# Antibody variants against a bacterial CheW-like domain-containing protein

Target, a bacterial CheW-like domain-containing protein: MKKEIRIRLKNRAIAMAQEPGQKKAASATIGVIAFTLAAETYAIESVFVREVYPLRDFTALPGVPPYIFGIINVRGQILPVVDLKKFFNLPEKGLGDLNRVIILYDDQMEFGILADVVHGTQDIEPEDILTVPPTVTGIGEEYLKGVTKERLIVLNAERLLCDKSIVVNEEAN

Starting antibody Fv, numbered sequentially along each chain: VH: QVQLVQSGAEVKKPGASVKVSCKAFGYTFTDYNLHWVRQAPGQGLEWVGWIKPYSGTTRYAQKFQGRVTMTRDTSISTAYMELSRLRSDDTAVYYCAREGYRQPRALASWGQGTMVTVSS VL: DIQMTQSPSSVSASVGDRVTIACQASQYIENFLNWYQQRPGKAPQLLIYKASSLQSGVPSRFSGSGSGTDFTLTINSLQPEDFATYYCQQVYYYPHTFGGGTKLEIK

This is the structural model for those sequences.
């Protein structure tokens, strides 16, 4: 076993042996942006988040799937905005306070998602993201990284950014 | 054409502070994150942190937390990195670098570097 | 911190050779791996992002492969301008960490 793998396994074993309520030994973390949608707390890896934008003006689009909220203009750039509640067919809870857009991006696609409240960044250990049955979240496994003990639902942003059902590759004109 | 122009070389004594500037040209300054990366003489690269110029939000490598402050002035398209309580092992070239278009955390454009020398 | 181990630390090769540089992460980093070239006295330049995506303007003789923990930069048909030091960088975990570098010298 390579030295680095052995060290990582040793550190994880030490962390798991700690008493309940004690802080784990320092481990590598990833950054996420946490937000509320439909009374649940979600997170997206911050590497895929360009910015958090206040929702002010938007343009509804006729003839698009219901989960396409519309388009926004971010300093001259036209971006589609997705309503994840409709995209995932989630219950309508925590009504109508969608006043922030989290702009996701990578080399394939760029689009916004609606959020009720953006809580900012937090650090999580990837090992704390647990695979759960789809019945726990109501969200397909391909769209999840998993769920933490604190009930943080970590979305798979890379899967969202490559999803063909989201209209984001067309240039605005 | 994207260009990042950094301030000139600095010589400091241990315990002092240094503030390096990075002025951006050829793009909308607030649309892209900027990172700071340093390189000690004859050594490899070390990530210091990033700033989001639109909001001023920052993230620092833990080893610099408490000693580094990254700021920006959007009116002049300029980012700054200040490092305090300097030690001899802070001697390095400090680069600012911009993320590429739709390339999160990939550093596509680099400044020319600023040599900071810390000596007694 | 995630350790990024590059091998070899240096390599001598001739123009026209195929050169392979390895980079290994101490933990699973998916495909969040970039490659940079640094010529003597110059700032680094991005070659590859997301493990295998070629940066605009970079010659097609450069390629990246791998995922998880093991990654490779390949230079096919080495050219004189490829004389440089090459760095990998992981950007999955904070802090973002670089490999120790591989110096490519022309025989």
């Amino acid at each position: 076993m390579k030295k680095e793998i052995r060290i990582r396994l040793k550190n994880r074993a030490i962390a798991m042996a700690q008493e309940p309520g004690q802080k784990k030994a320092a481990s590598a973390t990833i950054g996420v942006i946490a937000f509320t949608l439909a009374a649940e707390t979600y997170a997206i890896e911050s590497v895929f988040v360009r910015e958090v934008y206040p929702l002010r003006d938007f343009t509804a689009l006729p003839g698009v799937p219901p989960y396409i909220f519309g388009i926004i203009n971010v300093r001259g750039q036209i971006l589609p905005v997705v309503d994840l509640k409709k995209f995932f067919n989630l219950p309508e809870k925590g009504l109508g306070d969608l006043n922030r857009v989290i702009i996701l991006y990578d080399d394939q696609m760029e689009f916004g998602i609606l959020a009720d409240v953006v809580h900012g960044t937090q650090d999580i250990e990837p090992e704390d993201i647990l695979t759960v049955p789809p019945t726990v979240t109501g969200i397909g496994e391909e769209y999840l990284k998993g769920v933490t003990k604190e009930r943080l639902i970590v979305l798979n942003a890379e899967r969202l950014l490559c999803d063909k059902s989201i209209v984001v590759n067309e240039e605005a004109n | 054409q994207v260009q990042l122009v950094q301030s000139g070389a600095e010589v400091k004594k241990p315990g002092a502070s240094v503030k390096v500037s990075c002025k951006a040209f050829g793009y909308t300054f607030t649309d892209y994150n900027l990172h700071w990366v340093r390189q000690a003489p004859g050594q490899g690269l070390e990530w210091v942190g990033w700033i989001k110029p639109y909001s001023g939000t920052t993230r620092y490598a833990q080893k610099f937390q408490g000693r580094v402050t990254m700021t920006r002035d959007t009116s002049i398209s300029t980012a700054y990195m200040e490092l305090s309580r300097l030690r001899s092992d802070d001697t390095a070239v400090y680069y600012c670098a911009r993320e590429g278009y739709r390339q999160p955390r990939a550093l596509a454009s680099w400044g020319q570097g600023t040599m900071v020398t810390v000596s007694s | 911190d995630i350790q990024m181990t590059q091998s070899p630390s240096s390599v001598s090769a001739s123009v026209g050779d195929r050169v392979t540089i390895a980079c290994q992460a101490s933990q699973y980093i998916e495909n969040f791996l970039n490659w940079y070239q640094q010529r003597p006295g110059k700032a680094p330049q991005l070659l590859i992002y997301k493990a295998s995506s070629l940066q605009s303007g970079v010659p097609s003789r450069f390629s990246g492969s791998g995922s998880g923990t093991d990654f490779t930069l390949t230079i096919n048909s080495l050219q004189p301008e490829d004389f440089a030091t090459y760095y990998c960088q992981q950007v999955y975990y904070y802090p973002h960490t670089f490999g120790g570098g591989t110096k490519l010298e022309i025989k």

All structures and effects on binding were computed, not measured.

1. Light Y93->R was predicted to weaken binding greatly relative to the starting design, the first parent. The tyrosine, in CDR-L3, had rested against target A28, T29, I30 and P126, whereas the mutant could not be placed reliably on the target. A flexible, charged arginine probably suited this largely nonpolar patch poorly. The parent was kept.

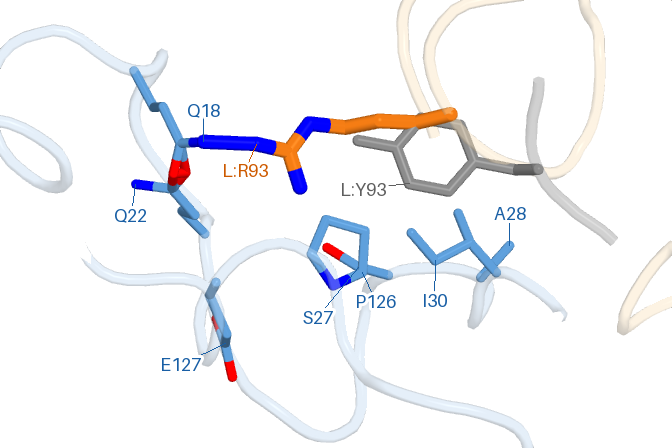
Light Y93->R near target A28, I30, P126 and E127, with the old side chain in gray, the new one in orange and target residues in blue. Dashes in these pictures mark polar contacts in a single prediction; a bond that most other predictions lack is treated as absent in the text.

2. Heavy P104->L was far inferior by the score and was discarded. In the parent, this CDR-H3 proline sat against target V47, Y105 and D106; with leucine, the binding geometry was uncertain. Both residues are nonpolar, so proline's compact shape or its restraint of the loop backbone may have been what mattered.

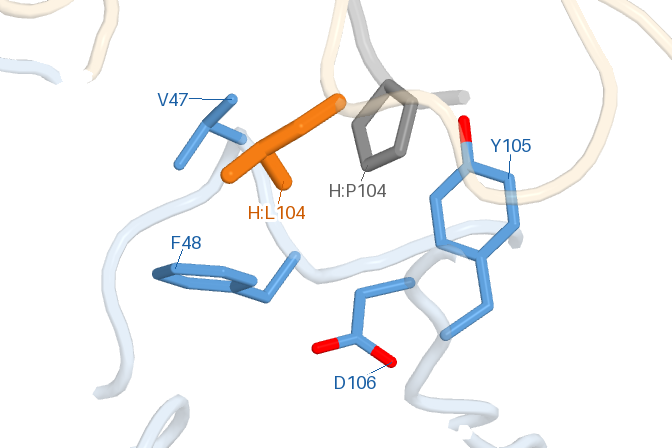
Heavy P104->L, overlaid on the parent's pose, with target V47, F48, Y105 and D106.

3. Heavy R59->P and heavy R102->K together were expected to reduce affinity sharply. Heavy R59, in CDR-H2, had formed a salt bridge with target D123. Heavy R102, in CDR-H3, had packed against and ion-paired with target E110, while its backbone hydrogen-bonded to that of target D107. No dependable complex emerged. Proline removes a charge and lysine shortens its reach, but neither substitution could be blamed individually, and both were dropped.

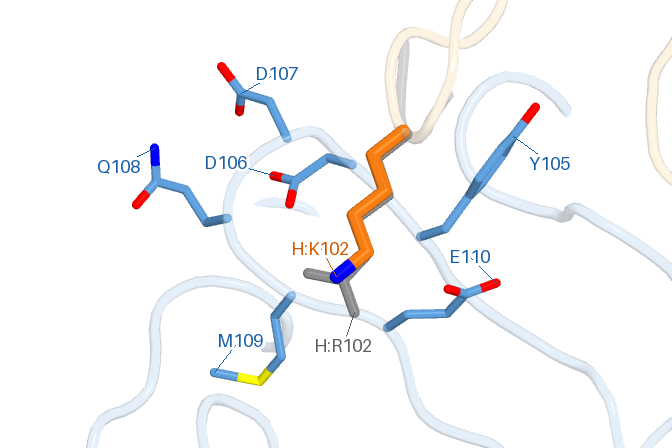
Heavy R102->K, superimposed on the parent's pose, beside target Y105 through E110.

4. For heavy R102->W, the predicted effect was strongly negative, and the parent stood. Tryptophan offers a broad surface for packing but cannot replace the salt bridge to target E110, and the mutant had no well-defined binding mode. The lost charge, the added bulk or both could have been responsible.

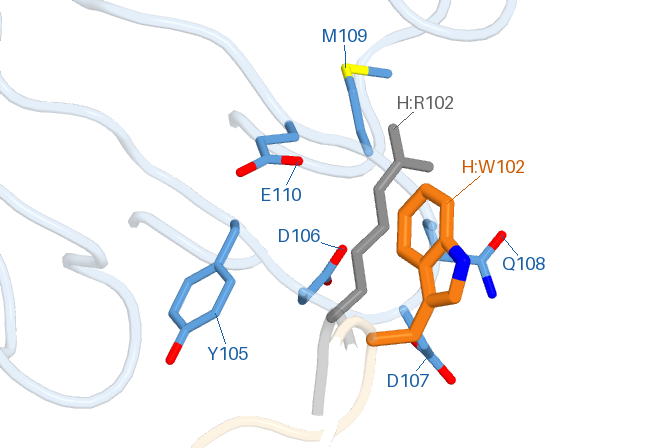
Heavy R102->W, laid onto the parent's pose, with target Y105 through E110.

5. Heavy Y101->N was predicted to impair binding severely and was not retained. This CDR-H3 tyrosine had only grazed target Q77 and E110, yet the mutant could not be positioned with confidence. The direct contacts did not explain so large a loss; the ring may have helped support the loop.

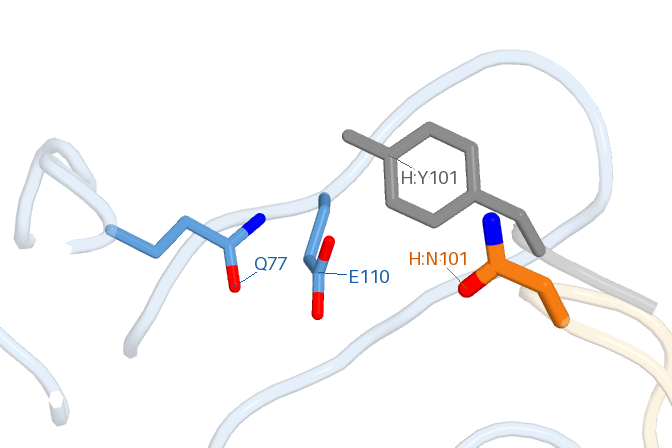
Heavy Y101->N beside target Q77 and E110.

6. Light E30->S was expected to reduce affinity substantially, leaving the parent in place. The CDR-L1 glutamate had mixed surroundings: it formed a salt bridge with target K145 but lay near the like charges of target E45 and E158. Serine removed the basis for both attraction and repulsion, and yielded no trustworthy model of the complex. The contacts left the reason unclear.

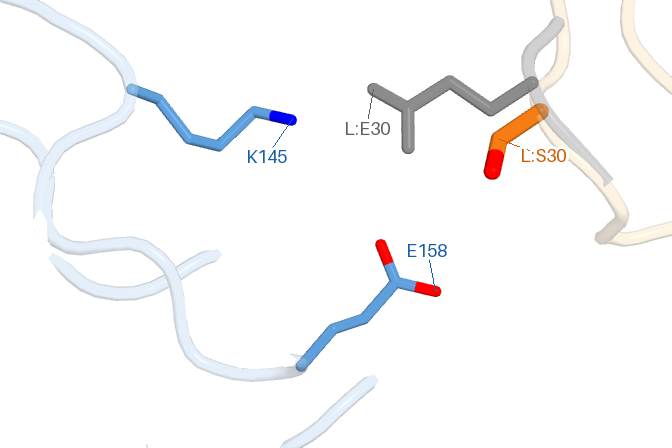
Light E30->S with target K145 and E158.

7. Heavy P104->F with light Q27->K was predicted to strengthen binding, and this mutant became the parent. The phenylalanine lay against target F48, Y105 and D106, trading proline's contact with target V47 for one with F48, and made a backbone hydrogen bond to target Y105. In CDR-L1, the glutamine had scarcely reached target A28 and E127, whereas lysine formed a salt bridge with the latter. Light K50 also gained a salt bridge to target E158. Against this, CDR-H3 lost the hydrogen bonds from heavy E99 to target Y105 and from heavy R102 to target D107, along with the packing of heavy R105 against target V47. This comparison alone could not apportion the gain.

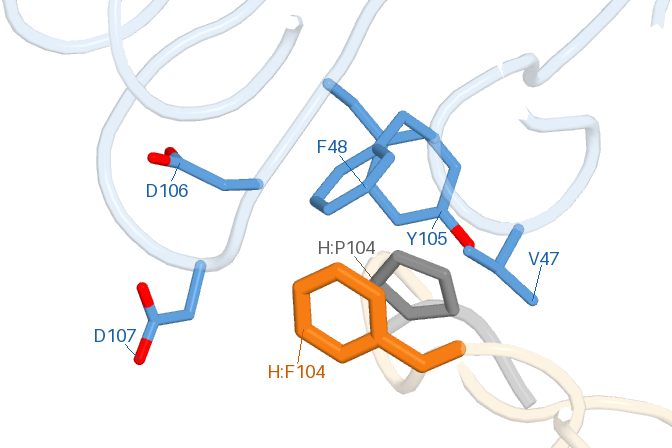
Heavy P104->F among target V47, F48, Y105, D106 and D107.

8. Heavy Y54->W left predicted binding about the same, so it was not carried forward. In this parent, the CDR-H2 tyrosine made only glancing contact with target R75, and tryptophan found no consistent partner. Aromatic rings can stack on arginine, but the larger ring apparently gained nothing here.

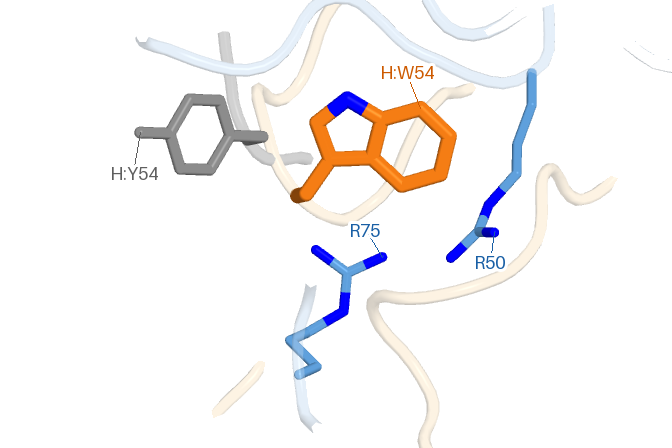
Heavy Y54->W near target R50 and R75.

9. The mutant combining heavy Q103->Y and light K50->Y was far inferior by the score and was set aside. The CDR-H3 glutamine had merely brushed target Y105, while the CDR-L2 lysine had paired with target E158. With two tyrosines, no reliable arrangement was found. Losing a positive charge beside an acidic residue was one plausible cause and crowding another, but the substitutions were not tested separately.

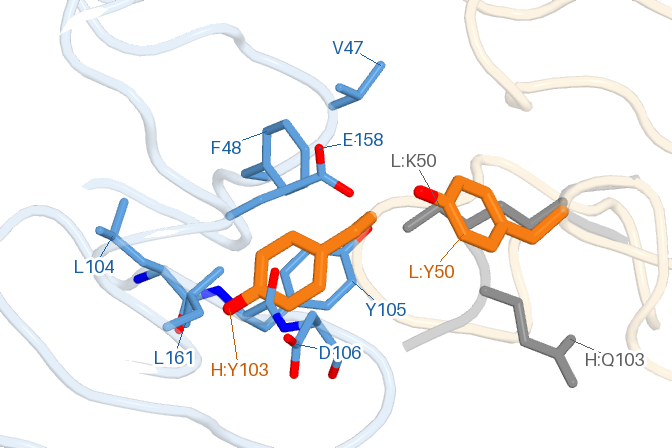
Heavy Q103->Y and light K50->Y, overlaid on the parent's pose, with target V47, F48, Y105, D106 and E158.

10. Light Y93->L had a large negative predicted effect, and tyrosine was kept. The parent's packing against target A28, T29, I30 and P126 gave way to an uncertain placement. Since leucine fared poorly, as arginine had, nonpolar character alone seemed insufficient. The patch may have favored tyrosine's broad, flat shape.

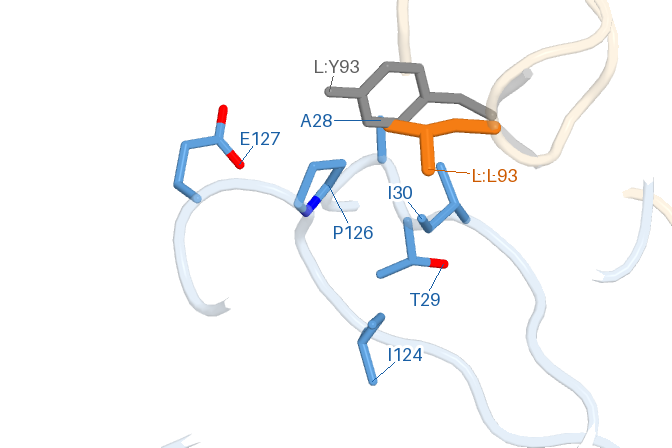
Light Y93->L, laid onto the parent's pose, with target A28, T29, I30 and P126.

11. Together, heavy D31->G and light Y93->H were predicted to weaken binding greatly, and neither was adopted. The CDR-H1 aspartate had formed a salt bridge with target R75, which glycine cannot do. Histidine offered a smaller, more polar ring to the patch around target I30 and P126. The modelled complex was too uncertain to interpret, and either substitution could have caused the loss.

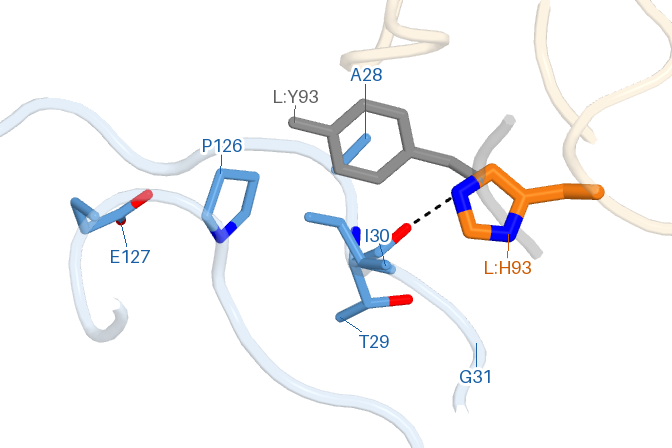
Light Y93->H near target A28, T29, I30 and P126.

12. Light Y94->F was expected to reduce affinity steeply and was rejected. This CDR-L3 tyrosine had lain against target G31 and shared a backbone-to-backbone hydrogen bond with target T29. Phenylalanine lacks only the hydroxyl and could in principle have done both, yet the mutant had no convincing bound orientation. The parent's contacts did not account for this.

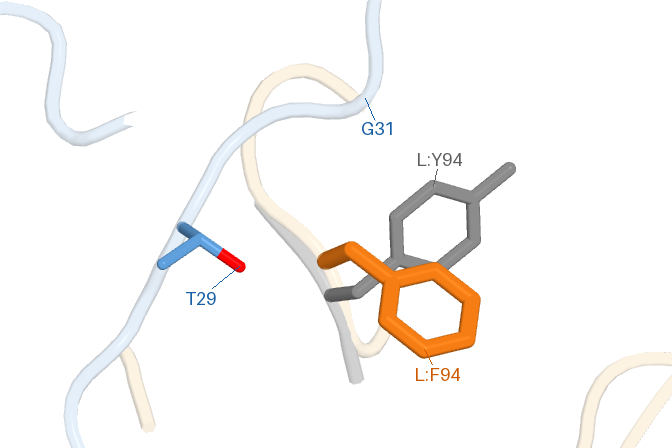
Light Y94->F, superimposed on the parent's pose, beside target T29 and G31.

13. Pairing heavy R102->S with light Y93->F was predicted to impair binding severely, so the parent was unchanged. Here the arginine had leaned on target Y105 and D107 and formed a salt bridge with target E110, roles that a short, neutral serine was unlikely to fill. Phenylalanine retained a ring for the patch around target I30 but lacked the hydroxyl. The mutant could not be placed reliably, and the separate cost of each substitution remained unknown.

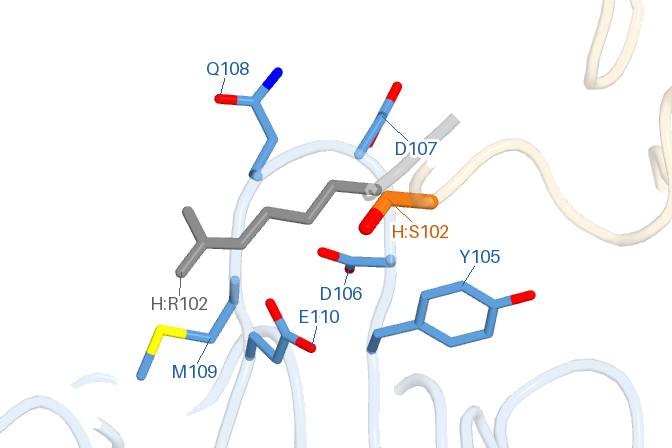
Heavy R102->S with target Y105 through E110.

14. The reversion heavy F104->P was expected to enhance affinity greatly and gave the new parent. Proline gave up the contact with target F48 and the backbone hydrogen bond to target Y105, and again nestled against target V47, Y105 and D106. Heavy E99 regained its hydrogen bond to target Y105, heavy Y54 settled against target R75, and heavy K52 hydrogen-bonded to the backbone of target R50. Lost were the packing of heavy R102 against target Y105, the hydrogen bond from heavy R105 to the backbone of target S46, and the salt bridge from light K50 to target E158. Proline probably seated the heavy-chain loops better than either larger residue. The mutant now differed from the start only by light Q27->K, which isolated that substitution as favorable.

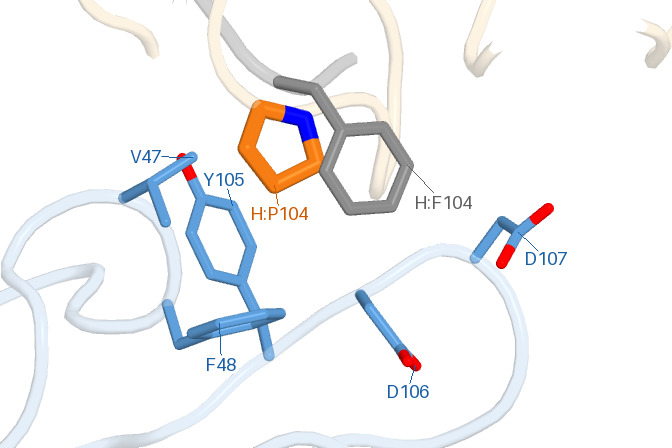
Heavy F104->P among target V47, F48, Y105, D106 and D107.

15. For light Y28->H with light E30->V, the predicted effect was roughly neutral, and the parent was retained. In CDR-L1, the tyrosine had rested on target helix residues E4 and I7. The glutamate had formed salt bridges with target R8 and K145 while lying near the acidic target E4, E45 and E158. Neither replacement kept a steady contact, although light Y92 gained packing against target E45. Relief of repulsion may have offset the lost contacts, but that did not explain why light E30->S had fared so poorly in an earlier parent.

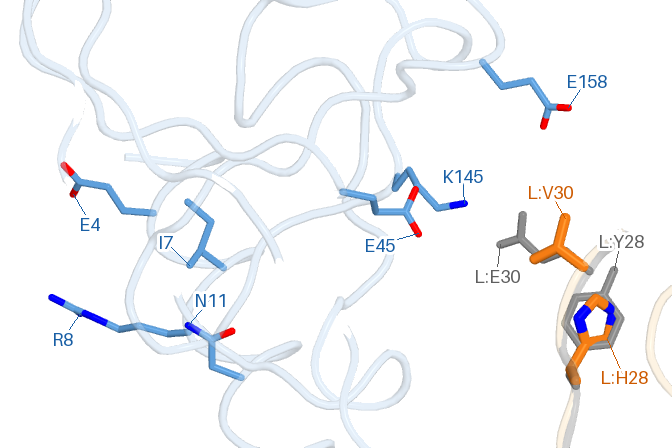
Light Y28->H and light E30->V with target E4, I7, R8, E45, K145 and E158.

16. Heavy R105->S was far inferior to the parent by the score and was not kept. The CDR-H3 arginine had hydrogen-bonded to target S46 and lain along target V47, whereas serine hardly reached the latter. Heavy K52 gained a hydrogen bond to the backbone of target V49, while light Y92 lost one to target E45. The position appeared to need a side chain long enough to provide both packing and a polar tip.

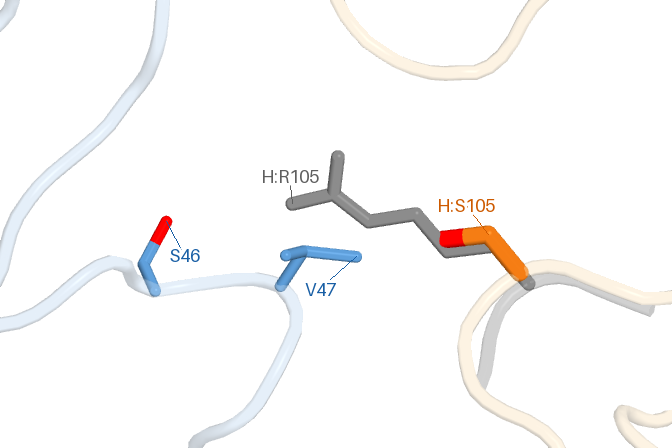
Heavy R105->S beside target S46 and V47.

The best design overall was mutant 14, which carried only light Q27->K and was predicted to bind far more strongly than the start.

Its sequence: VH: QVQLVQSGAEVKKPGASVKVSCKAFGYTFTDYNLHWVRQAPGQGLEWVGWIKPYSGTTRYAQKFQGRVTMTRDTSISTAYMELSRLRSDDTAVYYCAREGYRQPRALASWGQGTMVTVSS VL: DIQMTQSPSSVSASVGDRVTIACQASKYIENFLNWYQQRPGKAPQLLIYKASSLQSGVPSRFSGSGSGTDFTLTINSLQPEDFATYYCQQVYYYPHTFGGGTKLEIK

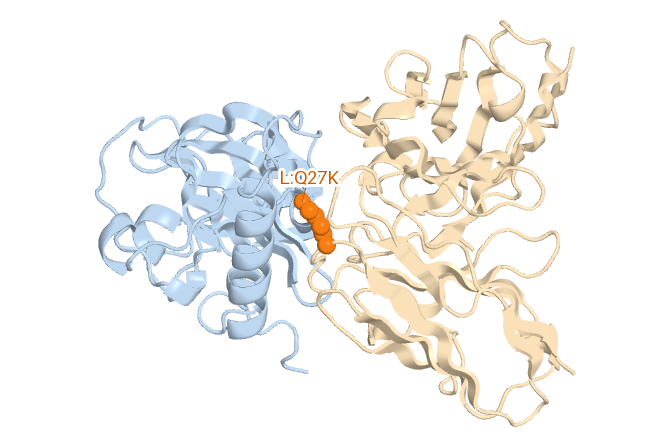
The whole final complex, with the target in pale blue, the antibody in pale orange and the light Q27->K side chain as orange spheres.

The predictions favored a binder that combined two closely fitted patches with complementary charges. On the light chain, tyrosine was preferred at light 93, against target A28, T29, I30 and P126, and at neighboring light 94. On the heavy chain, the preference was for a compact proline at heavy 104, against target V47, Y105 and D106, and a long arginine at heavy 105, reaching target S46 and V47. Lysine at light 27, opposite target E127, supplied the predicted gain over the start. Heavy R102 paired with target E110, and further salt bridges, not tested individually, joined heavy D31 to target R75, heavy R59 to target D123 and light K50 to target D107.

The predictions disfavored arginine or leucine at light 93, leucine or phenylalanine at heavy 104, tryptophan at heavy 102, and serine at heavy 105 or light 30. They also argued for keeping heavy Y101 and light Y94, whose replacement cost far more than their modelled contacts suggested. Heavy Y54->W and the pairing of light Y28->H with light E30->V were tolerated but offered no predicted advantage.